The surface this binder covers is a largely helical face of a sigma factor-like helix-turn-helix DNA-binding protein from Actinomycetes. It is a patch of aliphatic and aromatic side chains with charged residues around its rim. The binder is a helical miniprotein of 92 residues.

Target sequence: MEAHHDSNPLDRVHINDVLERLSTPHREVLTLRAWGLNEEEMAETLHLPVGTVRSRLHRARRCFQEAWYPSAA

Starting binder: MSEEKILKKLFKKVKKLAKEDGEEIAEDFVKIMYKLFGKQIEKIAKGDEEKEEKLVKAFAKFIVKLFKKNGGVLNPKDAKRIKKEYAKFLLQ

Modelled complex:
Amino acid sequence: MEAHHDSNPLDRVHINDVLERLSTPHREVLTLRAWGLNEEEMAETLHLPVGTVRSRLHRARRCFQEAWYPSAA
Amino acid sequence: MSEEKILKKLFKKVKKLAKEDGEEIAEDFVKIMYKLFGKQIEKIAKGDEEKEEKLVKAFAKFIVKLFKKNGGVLNPKDAKRIKKEYAKFLLQ
């Protein structure tokens, strides 16, 4: 254990670590969403059907959420 | 050198967008954002210059949005706080 701190610098789960554990397709759609692209813009950027982007984003959010908040155990 | 070219374009876009909102954003903040999250531009574009241009524009808009959301008071040493803010955007 390191010296005492006001904040906890030992945050074990960093956002980049979580993102790197996602599949590449999931990481891509979450990244573009975070940057403010809508589903149509994401579809154009990734050369995917909008329906594919929509379903992939739904799954990617779940995967990220589960990795970011693993407290269910 | 692709990374330097991307960063130059990113600075230009951020400066233009921030000026439109009456803000001025330090180059150091843009560099930190690029180091933390901007490498995805290259990974997603995979050498496609047209896609790269779209991604630079989107990332520049995000940088300005994040800067404004934090009252214009993000400094480069706040990487942990910046990462936490990024998570909020990912979960929206």
């Amino acid at each position: 254990m390191e010296a005492h701190h006001d904040s906890n610098p030992l945050d074990r789960v960093h956002i980049n670590d979580v993102l790197e554990r996602l599949s590449t397709p999931h990481r891509e759609v979450l990244t573009l969403r975070a940057w403010g692209l809508n589903e149509e813009e994401m579809a154009e950027t990734l050369h995917l059907p909008v329906g594919t982007v929509r379903s992939r984003l739904h799954r990617a959010r779940r995967c990220f959420q589960e990795a970011w908040y693993p407290s269910a155990a | 050198m692709s990374e330097e070219k991307i960063l130059k374009k990113l600075f230009k876009k951020v400066k233009k967008l921030a000026k439109e909102d009456g803000e001025e954003i330090a180059e150091d903040f843009v560099k930190i954002m690029y180091k933390l999250f901007g490498k995805q531009i290259e990974k997603i574009a995979k050498g496609d210059e047209e896609k790269e241009e779209k991604l630079v524009k989107a990332f520049a808009k995000f940088i300005v949005k994040l800067f404004k959301k934090n009252g214009g008071v993000l400094n480069p040493k706040d990487a942990k706080r910046i990462k936490k803010e990024y998570a909020k955007f990912l979960l929206q």

Every structure and change in binding described here comes from computer prediction, with nothing measured at the bench.

At the start, the binder's third and fourth helices gather around the target's Trp35, while its fifth lies across Ile15, Leu19, Leu30, Ala34 and Phe64. Each variant is made from, and compared with, the best design so far, called the template.

## Positions 62 and 89

Do F62L and F89Y together make a better binder, a worse one or an equivalent one? The prediction is roughly equivalent. In the fourth helix, the binder's Phe62 rests against the target's Ala34 and Trp35, and leucine keeps only Trp35. In the fifth, Tyr89 leans on Ala34 just as phenylalanine does. Both replacements seem tolerable, though their effects could offset each other. The template stays.

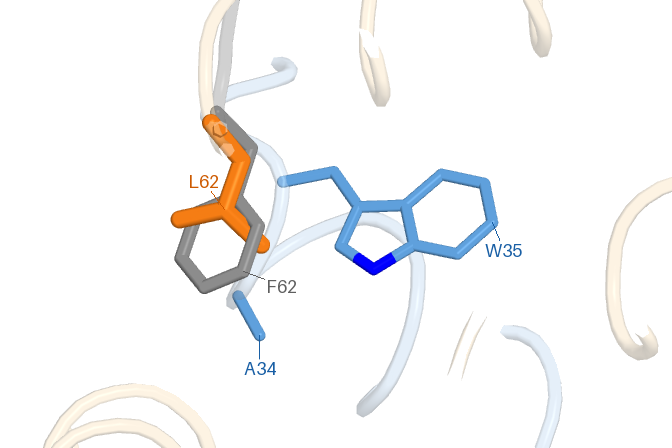
F62L beside the target's Ala34 and Trp35, with the old side chain gray, the new one orange and target residues blue. Each close-up shows one of several predicted models, with close polar atoms joined by dashes; the text follows the consensus of the predictions, so the two can differ.

## Position 41

Does I41F favor or disfavor binding? It is predicted to disfavor it. Either side chain at this third-helix position touches the target's Trp35. The binder's Gln92 gains a backbone hydrogen bond to the target's Arg61, but Phe62 loses its contact with Ala34. The larger ring may crowd the cluster around the tryptophan, and Ile41 is kept.

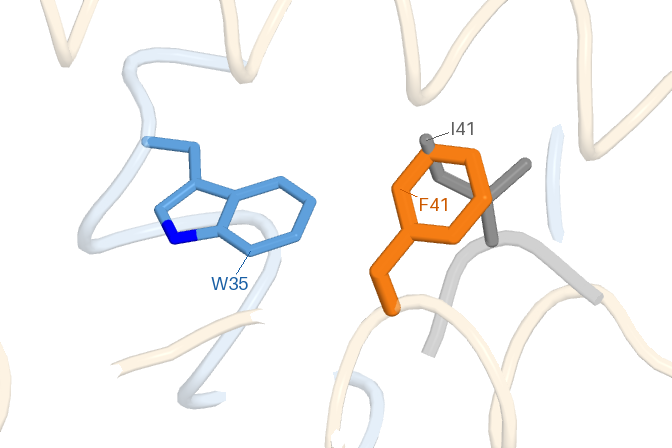
I41F with the target's Trp35.

## Position 37

True or false: would F37D favor binding, relative to the template? True, according to the prediction. In the loop between the binder's second and third helices, Phe37 only grazes the target's Ile15, Asn16 and Trp35. Aspartate forms a salt bridge with Arg27, hydrogen-bonds to Thr31 and sits against Thr31 and Trp35.

The backbones of the binder's Leu36 and Gln92 also gain hydrogen bonds, to Arg27 and Arg61 respectively, while Ile44 leaves Thr31 and Leu90 leaves Leu19. An underused greasy ring has apparently given way to a group that suits its polar neighbors. This variant becomes the template.

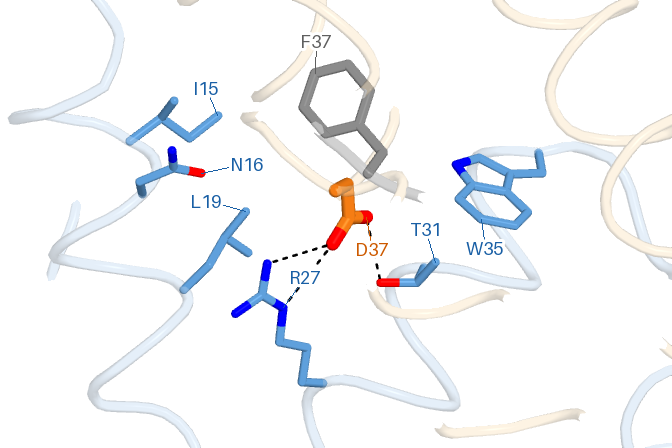
F37D among the target's Ile15, Asn16, Leu19, Arg27, Thr31 and Trp35.

## Positions 62 and 92

If we introduce F62Q and Q92S, does binding go down? No, predicted binding holds about steady. The binder's Gln62 still touches the target's Trp35, and trades packing against Ala34 for a hydrogen bond to its backbone. At the binder's tip, Ser92 loses glutamine's hydrogen bond to the backbone of Arg33 but keeps the main-chain bond to Arg61. Elsewhere, the binder's Tyr86 reaches Ala34 and Leu90 regains Leu19. Gains and losses seem to balance, and neither replacement is retained.

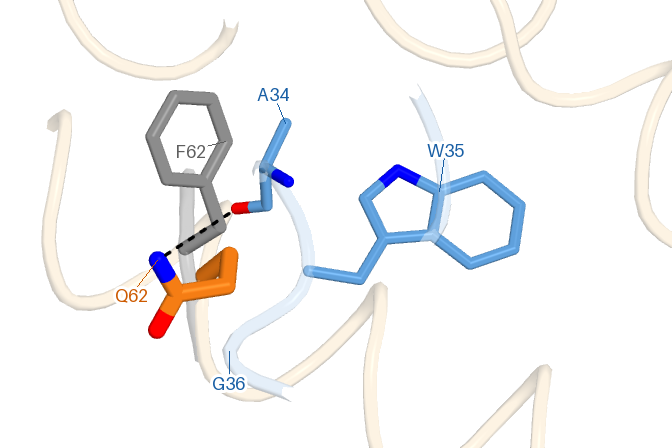
F62Q near the target's Ala34, Trp35 and Gly36.

## Position 58

Is A58Y likely to harm binding? Yes, the predicted harm is large. The binder's Ala58, in the fourth helix, lightly brushes the target's Trp35 and Leu37. Tyrosine finds no lasting partner, and the binder shifts on the target. There is probably too little room for a ring here, so the alanine stays.

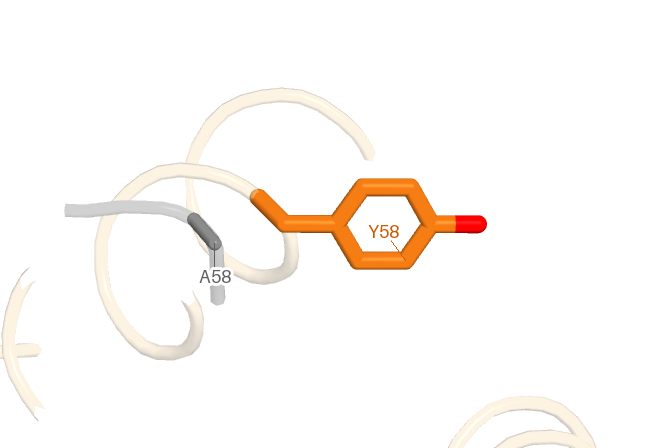
A58Y, with the template laid onto the variant's pose and no target residue near enough to draw.

## Positions 43 and 86

True or false: do K43R and Y86H together weaken the binder? True, it is predicted to be weaker. The binder's Lys43 has no stable target contact in the template, whereas arginine brings its positive charge near the target's Arg27. In the fifth helix, Tyr86 lies against Ile15, but histidine merely skims Ala34. The binder's Asp37 loses its salt bridge and its hydrogen bond to Thr31, and Leu36 loses its backbone bond to Arg27. Either replacement could be responsible, and the pair is dropped.

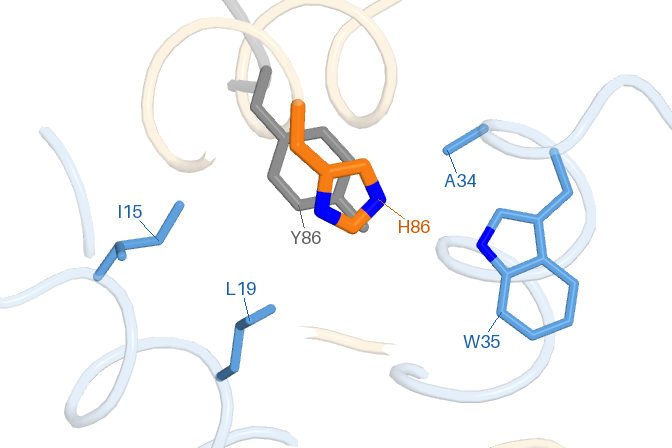
Y86H with the target's Ile15, Leu19, Ala34 and Trp35.

## Position 90

Is the L90W variant better, worse or equivalent? It is computed to be a far worse binder. In the fifth helix, Leu90 nestles against the target's Leu30 and Phe64. Tryptophan touches these as well as Leu19 and Ala34, but the pose moves. The bulky indole probably fits only by displacing the binder, so touching more residues need not mean a better fit. Leu90 remains.

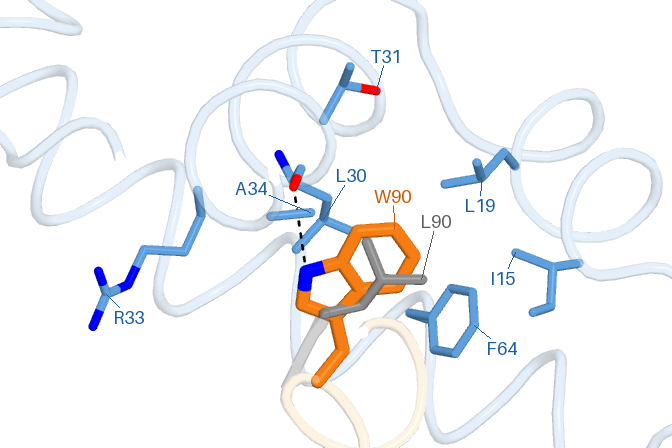
L90W amid the target's Leu19, Leu30, Ala34 and Phe64.

## Positions 31 and 35

Do K31E and K35G favor binding or disfavor it? They are expected to do neither. These lysines in the binder's second helix have no persistent contact with the target. Glu31 has none either, and Gly35 only just reaches the target's Asn16. The side chains likely matter little to the interface, and the template is unchanged.

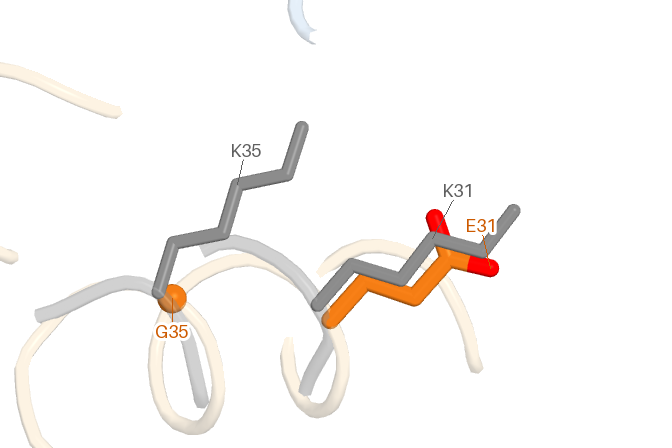
K35G and K31E, with no target residue close enough to be shown.

## Position 86

True or false: would Y86F favor binding? False, it is predicted to disfavor it strongly. Only a hydroxyl is removed, yet the binder's ring moves from the target's Ile15 to Ala34 and the pose shifts. Leu36 and Asp37 again lose their polar bonds to the target's Arg27 and Thr31.

Tyr86 hydrogen-bonds to the target's Trp35 in the starting design, so its hydroxyl may help position the binder, although that bond is not evident in the current template. Histidine also lacks the hydroxyl, which fits this reading. Tyrosine is kept.

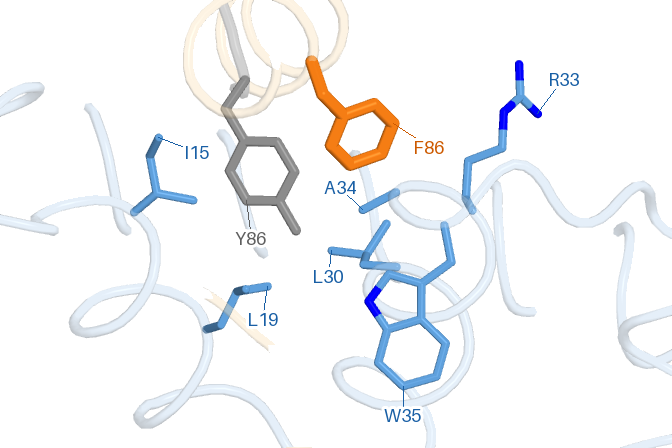
Y86F near the target's Ile15, Leu19, Ala34 and Trp35.

## Position 62

And if we introduce F62Y, does binding go down? Yes, it drops in the model. The binder's Tyr62 still meets the target's Ala34 and Trp35, but the pose changes. Leu55, Ala58 and Lys83 gain contacts with the target's Thr45, Leu37 and Asn16 respectively, while the loop's polar bonds to Arg27 and Thr31 disappear. Since variants with leucine or glutamine hold level, extra length seems a likelier problem than polarity. Phe62 stays.

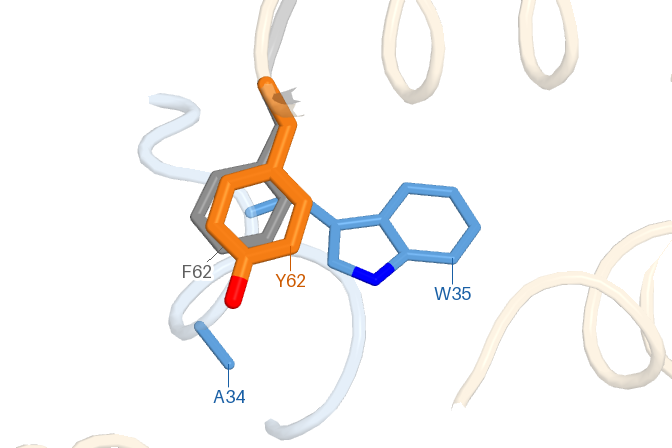
F62Y by the target's Ala34 and Trp35, with the template laid onto the variant's pose.

## The amide at position 37

Is D37N likely to be harmful? Yes, the prediction says it is. The binder's Asn37 keeps the hydrogen bond to the target's Thr31 and touches Leu19, but loses the salt bridge to Arg27 and the packing against Thr31 and Trp35. Leu36's backbone bond to Arg27 goes too. Asparagine is nearly aspartate's shape, so the negative charge appears to be what counts. Asp37 is retained.

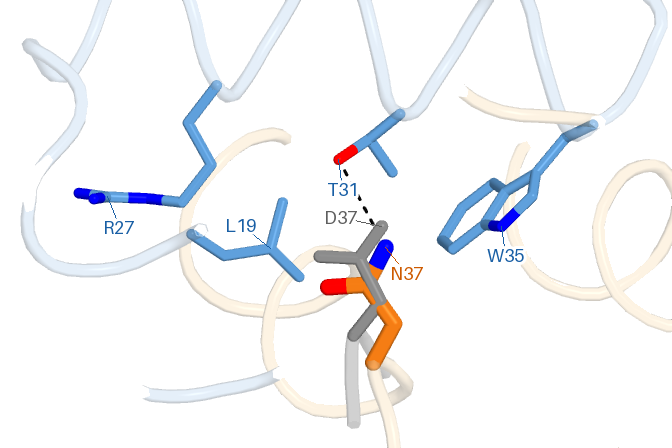
D37N with the target's Leu19, Arg27, Thr31 and Trp35.

## Positions 36 and 41

True or false: do L36H and I41L make a weaker binder? True, modelled binding weakens. At the end of the binder's second helix, His36 hydrogen-bonds to the target's Asn16, but the backbone bond to Arg27 is lost. Leu41 touches Trp35 as isoleucine does.

The binder's Leu90 regains Leu19, but Asp37 loses its polar bonds and Lys43 approaches the like-charged Arg27. Disturbance of the loop plausibly outweighs the gains, though neither replacement can be singled out. The template stands.

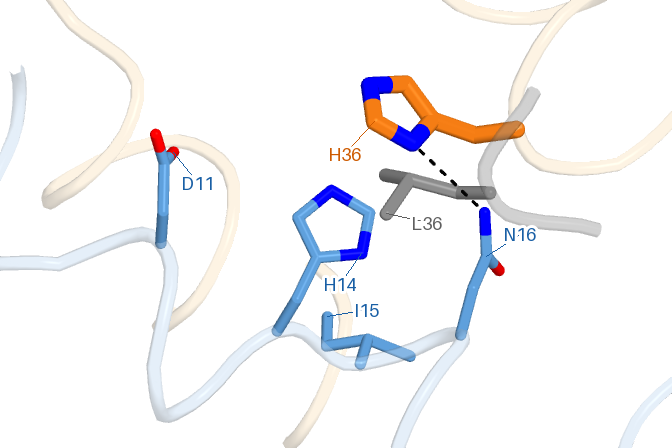
L36H beside the target's Asp11, His14, Ile15 and Asn16.

## Positions 59 and 83

Do F59I and K83H leave the binder better, worse or equivalent? Worse, by prediction. In the fourth helix, Ile59 keeps phenylalanine's contact with the target's Trp35, and in the fifth, His83 keeps lysine's with Ile15. Farther off, the binder's Asp37 loses its hydrogen bond to Thr31, and Gln40 no longer rests on that threonine. The contacts do not reveal which replacement causes this, and neither is kept.

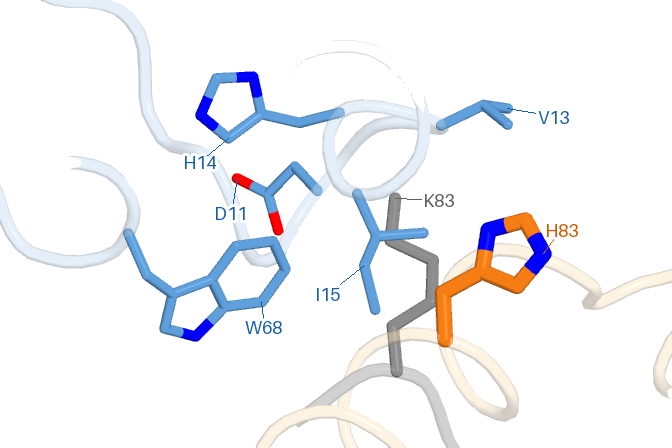
K83H near the target's Asp11, His14, Ile15 and Trp68.

## Positions 37 and 83

Does pairing D37V with K83I favor or disfavor binding? The pair is computed to disfavor it. The binder's Val37 can form neither the salt bridge nor the side-chain hydrogen bond, and hardly reaches the target's Ile15 and Trp35. Ile83 preserves the Ile15 contact.

The binder's Gln40 gains a hydrogen bond to Arg27 and Lys43 a salt bridge to Glu20, while Leu36 and Lys51 lose their bonds to Arg27 and the Thr45 backbone. Losing the acid is the likely cause, given the asparagine result, though Ile83 may contribute. The template carries on.

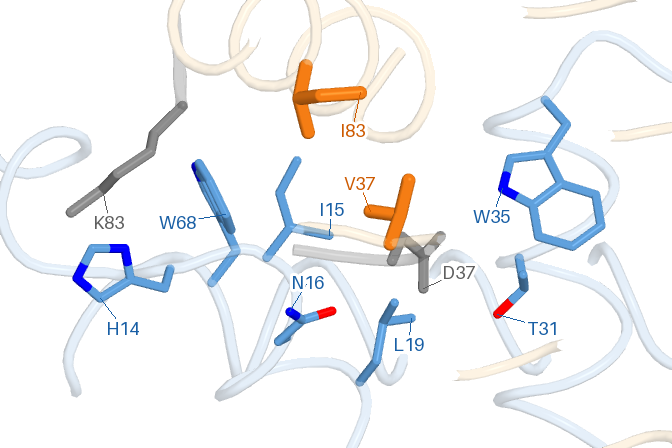
D37V and K83I with the target's Ile15, Asn16, Thr31, Trp35 and Trp68.

## Positions 36 and 43

True or false: would L36I with K43R favor binding? True, predicted binding improves. The binder's Ile36 keeps the backbone bond to the target's Arg27 and adds packing against Ile15, while Leu90 regains Leu19. Arg43, unlike the unengaged lysine, lies near Arg27, which should be repulsive. Closer hydrophobic packing is a plausible explanation, but neither replacement is tested alone. Both enter the template.

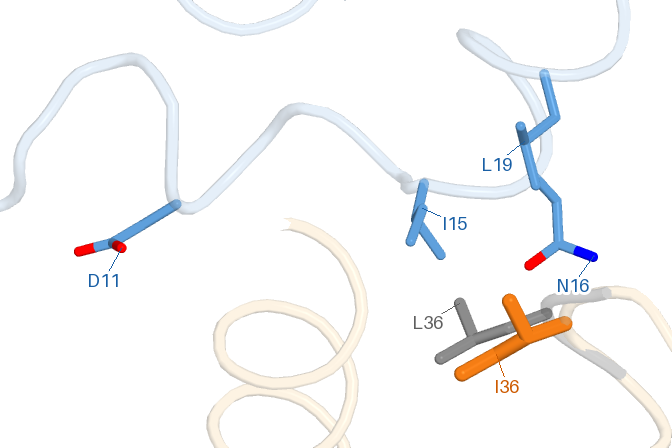
L36I beside the target's Asp11, Ile15, Asn16 and Leu19.

## Position 89

If we now introduce F89N, does binding go down? Yes, it is predicted to fall. The binder's Asn89 still touches the target's Ala34 and adds a hydrogen bond to its backbone. Asp37 gains a hydrogen bond and packing with Trp35, and Arg43 pairs with Glu20. However, Ile36 loses both Ile15 and Arg27, and Lys35 loses a backbone bond to Asn16. Since the variant with Tyr89 holds level, a ring here may help seat the binder. Phe89 stays.

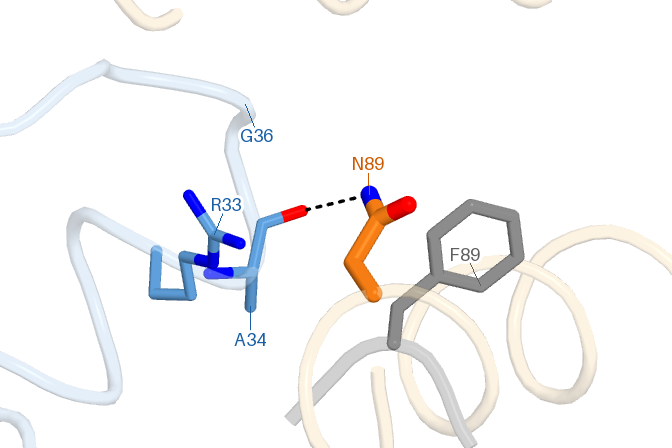
F89N with the target's Arg33, Ala34 and Gly36.

## What the target asks of a binder

The best design carries L36I, F37D and K43R. It is predicted to bind far better than the starting design, with a confidently modelled interface.

Final binder: MSEEKILKKLFKKVKKLAKEDGEEIAEDFVKIMYKIDGKQIERIAKGDEEKEEKLVKAFAKFIVKLFKKNGGVLNPKDAKRIKKEYAKFLLQ

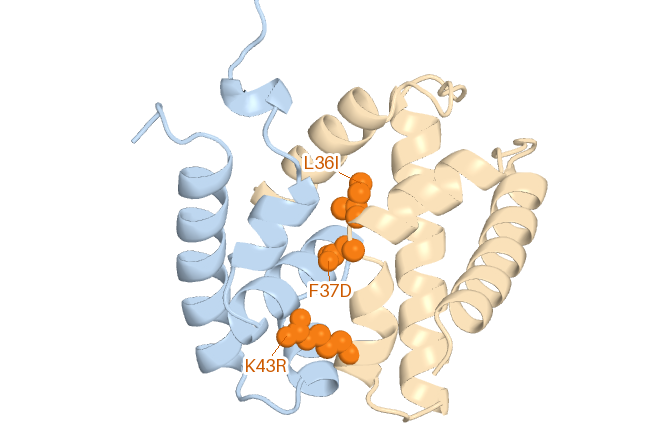
The whole final complex, with the target pale blue, the binder pale orange and side chains that differ from the start as orange spheres.

The predictions favor a closely fitted hydrophobic core. The binder's Ile41, Phe59 and Phe62 surround the target's Trp35, with little Ala58 nearby. Tyr86 lies against Ile15 and hydrogen-bonds to Trp35, while an aromatic residue at 89 covers Ala34. Leu90 sits among Ile15, Leu19, Leu30, Ala34 and Phe64, and Ala87 and Leu91 extend the cover over Phe64, Trp68 and Tyr69.

At the rim, they favor aspartate at binder position 37, paired with the target's Arg27 and Thr31. Next to it, an aliphatic residue at 36 can touch Ile15 while its backbone holds Arg27. The separate value of Arg43 is unresolved, and the side chains at 31 and 35 appear to have some freedom.

The predictions argue against extra bulk at binder positions 41, 58, 62 and 90, and against removing Tyr86's hydroxyl, the ring at 89 or the charge at 37. New contacts elsewhere do not appear to make up for loosening the binder's hold on the target's Arg27 and Thr31.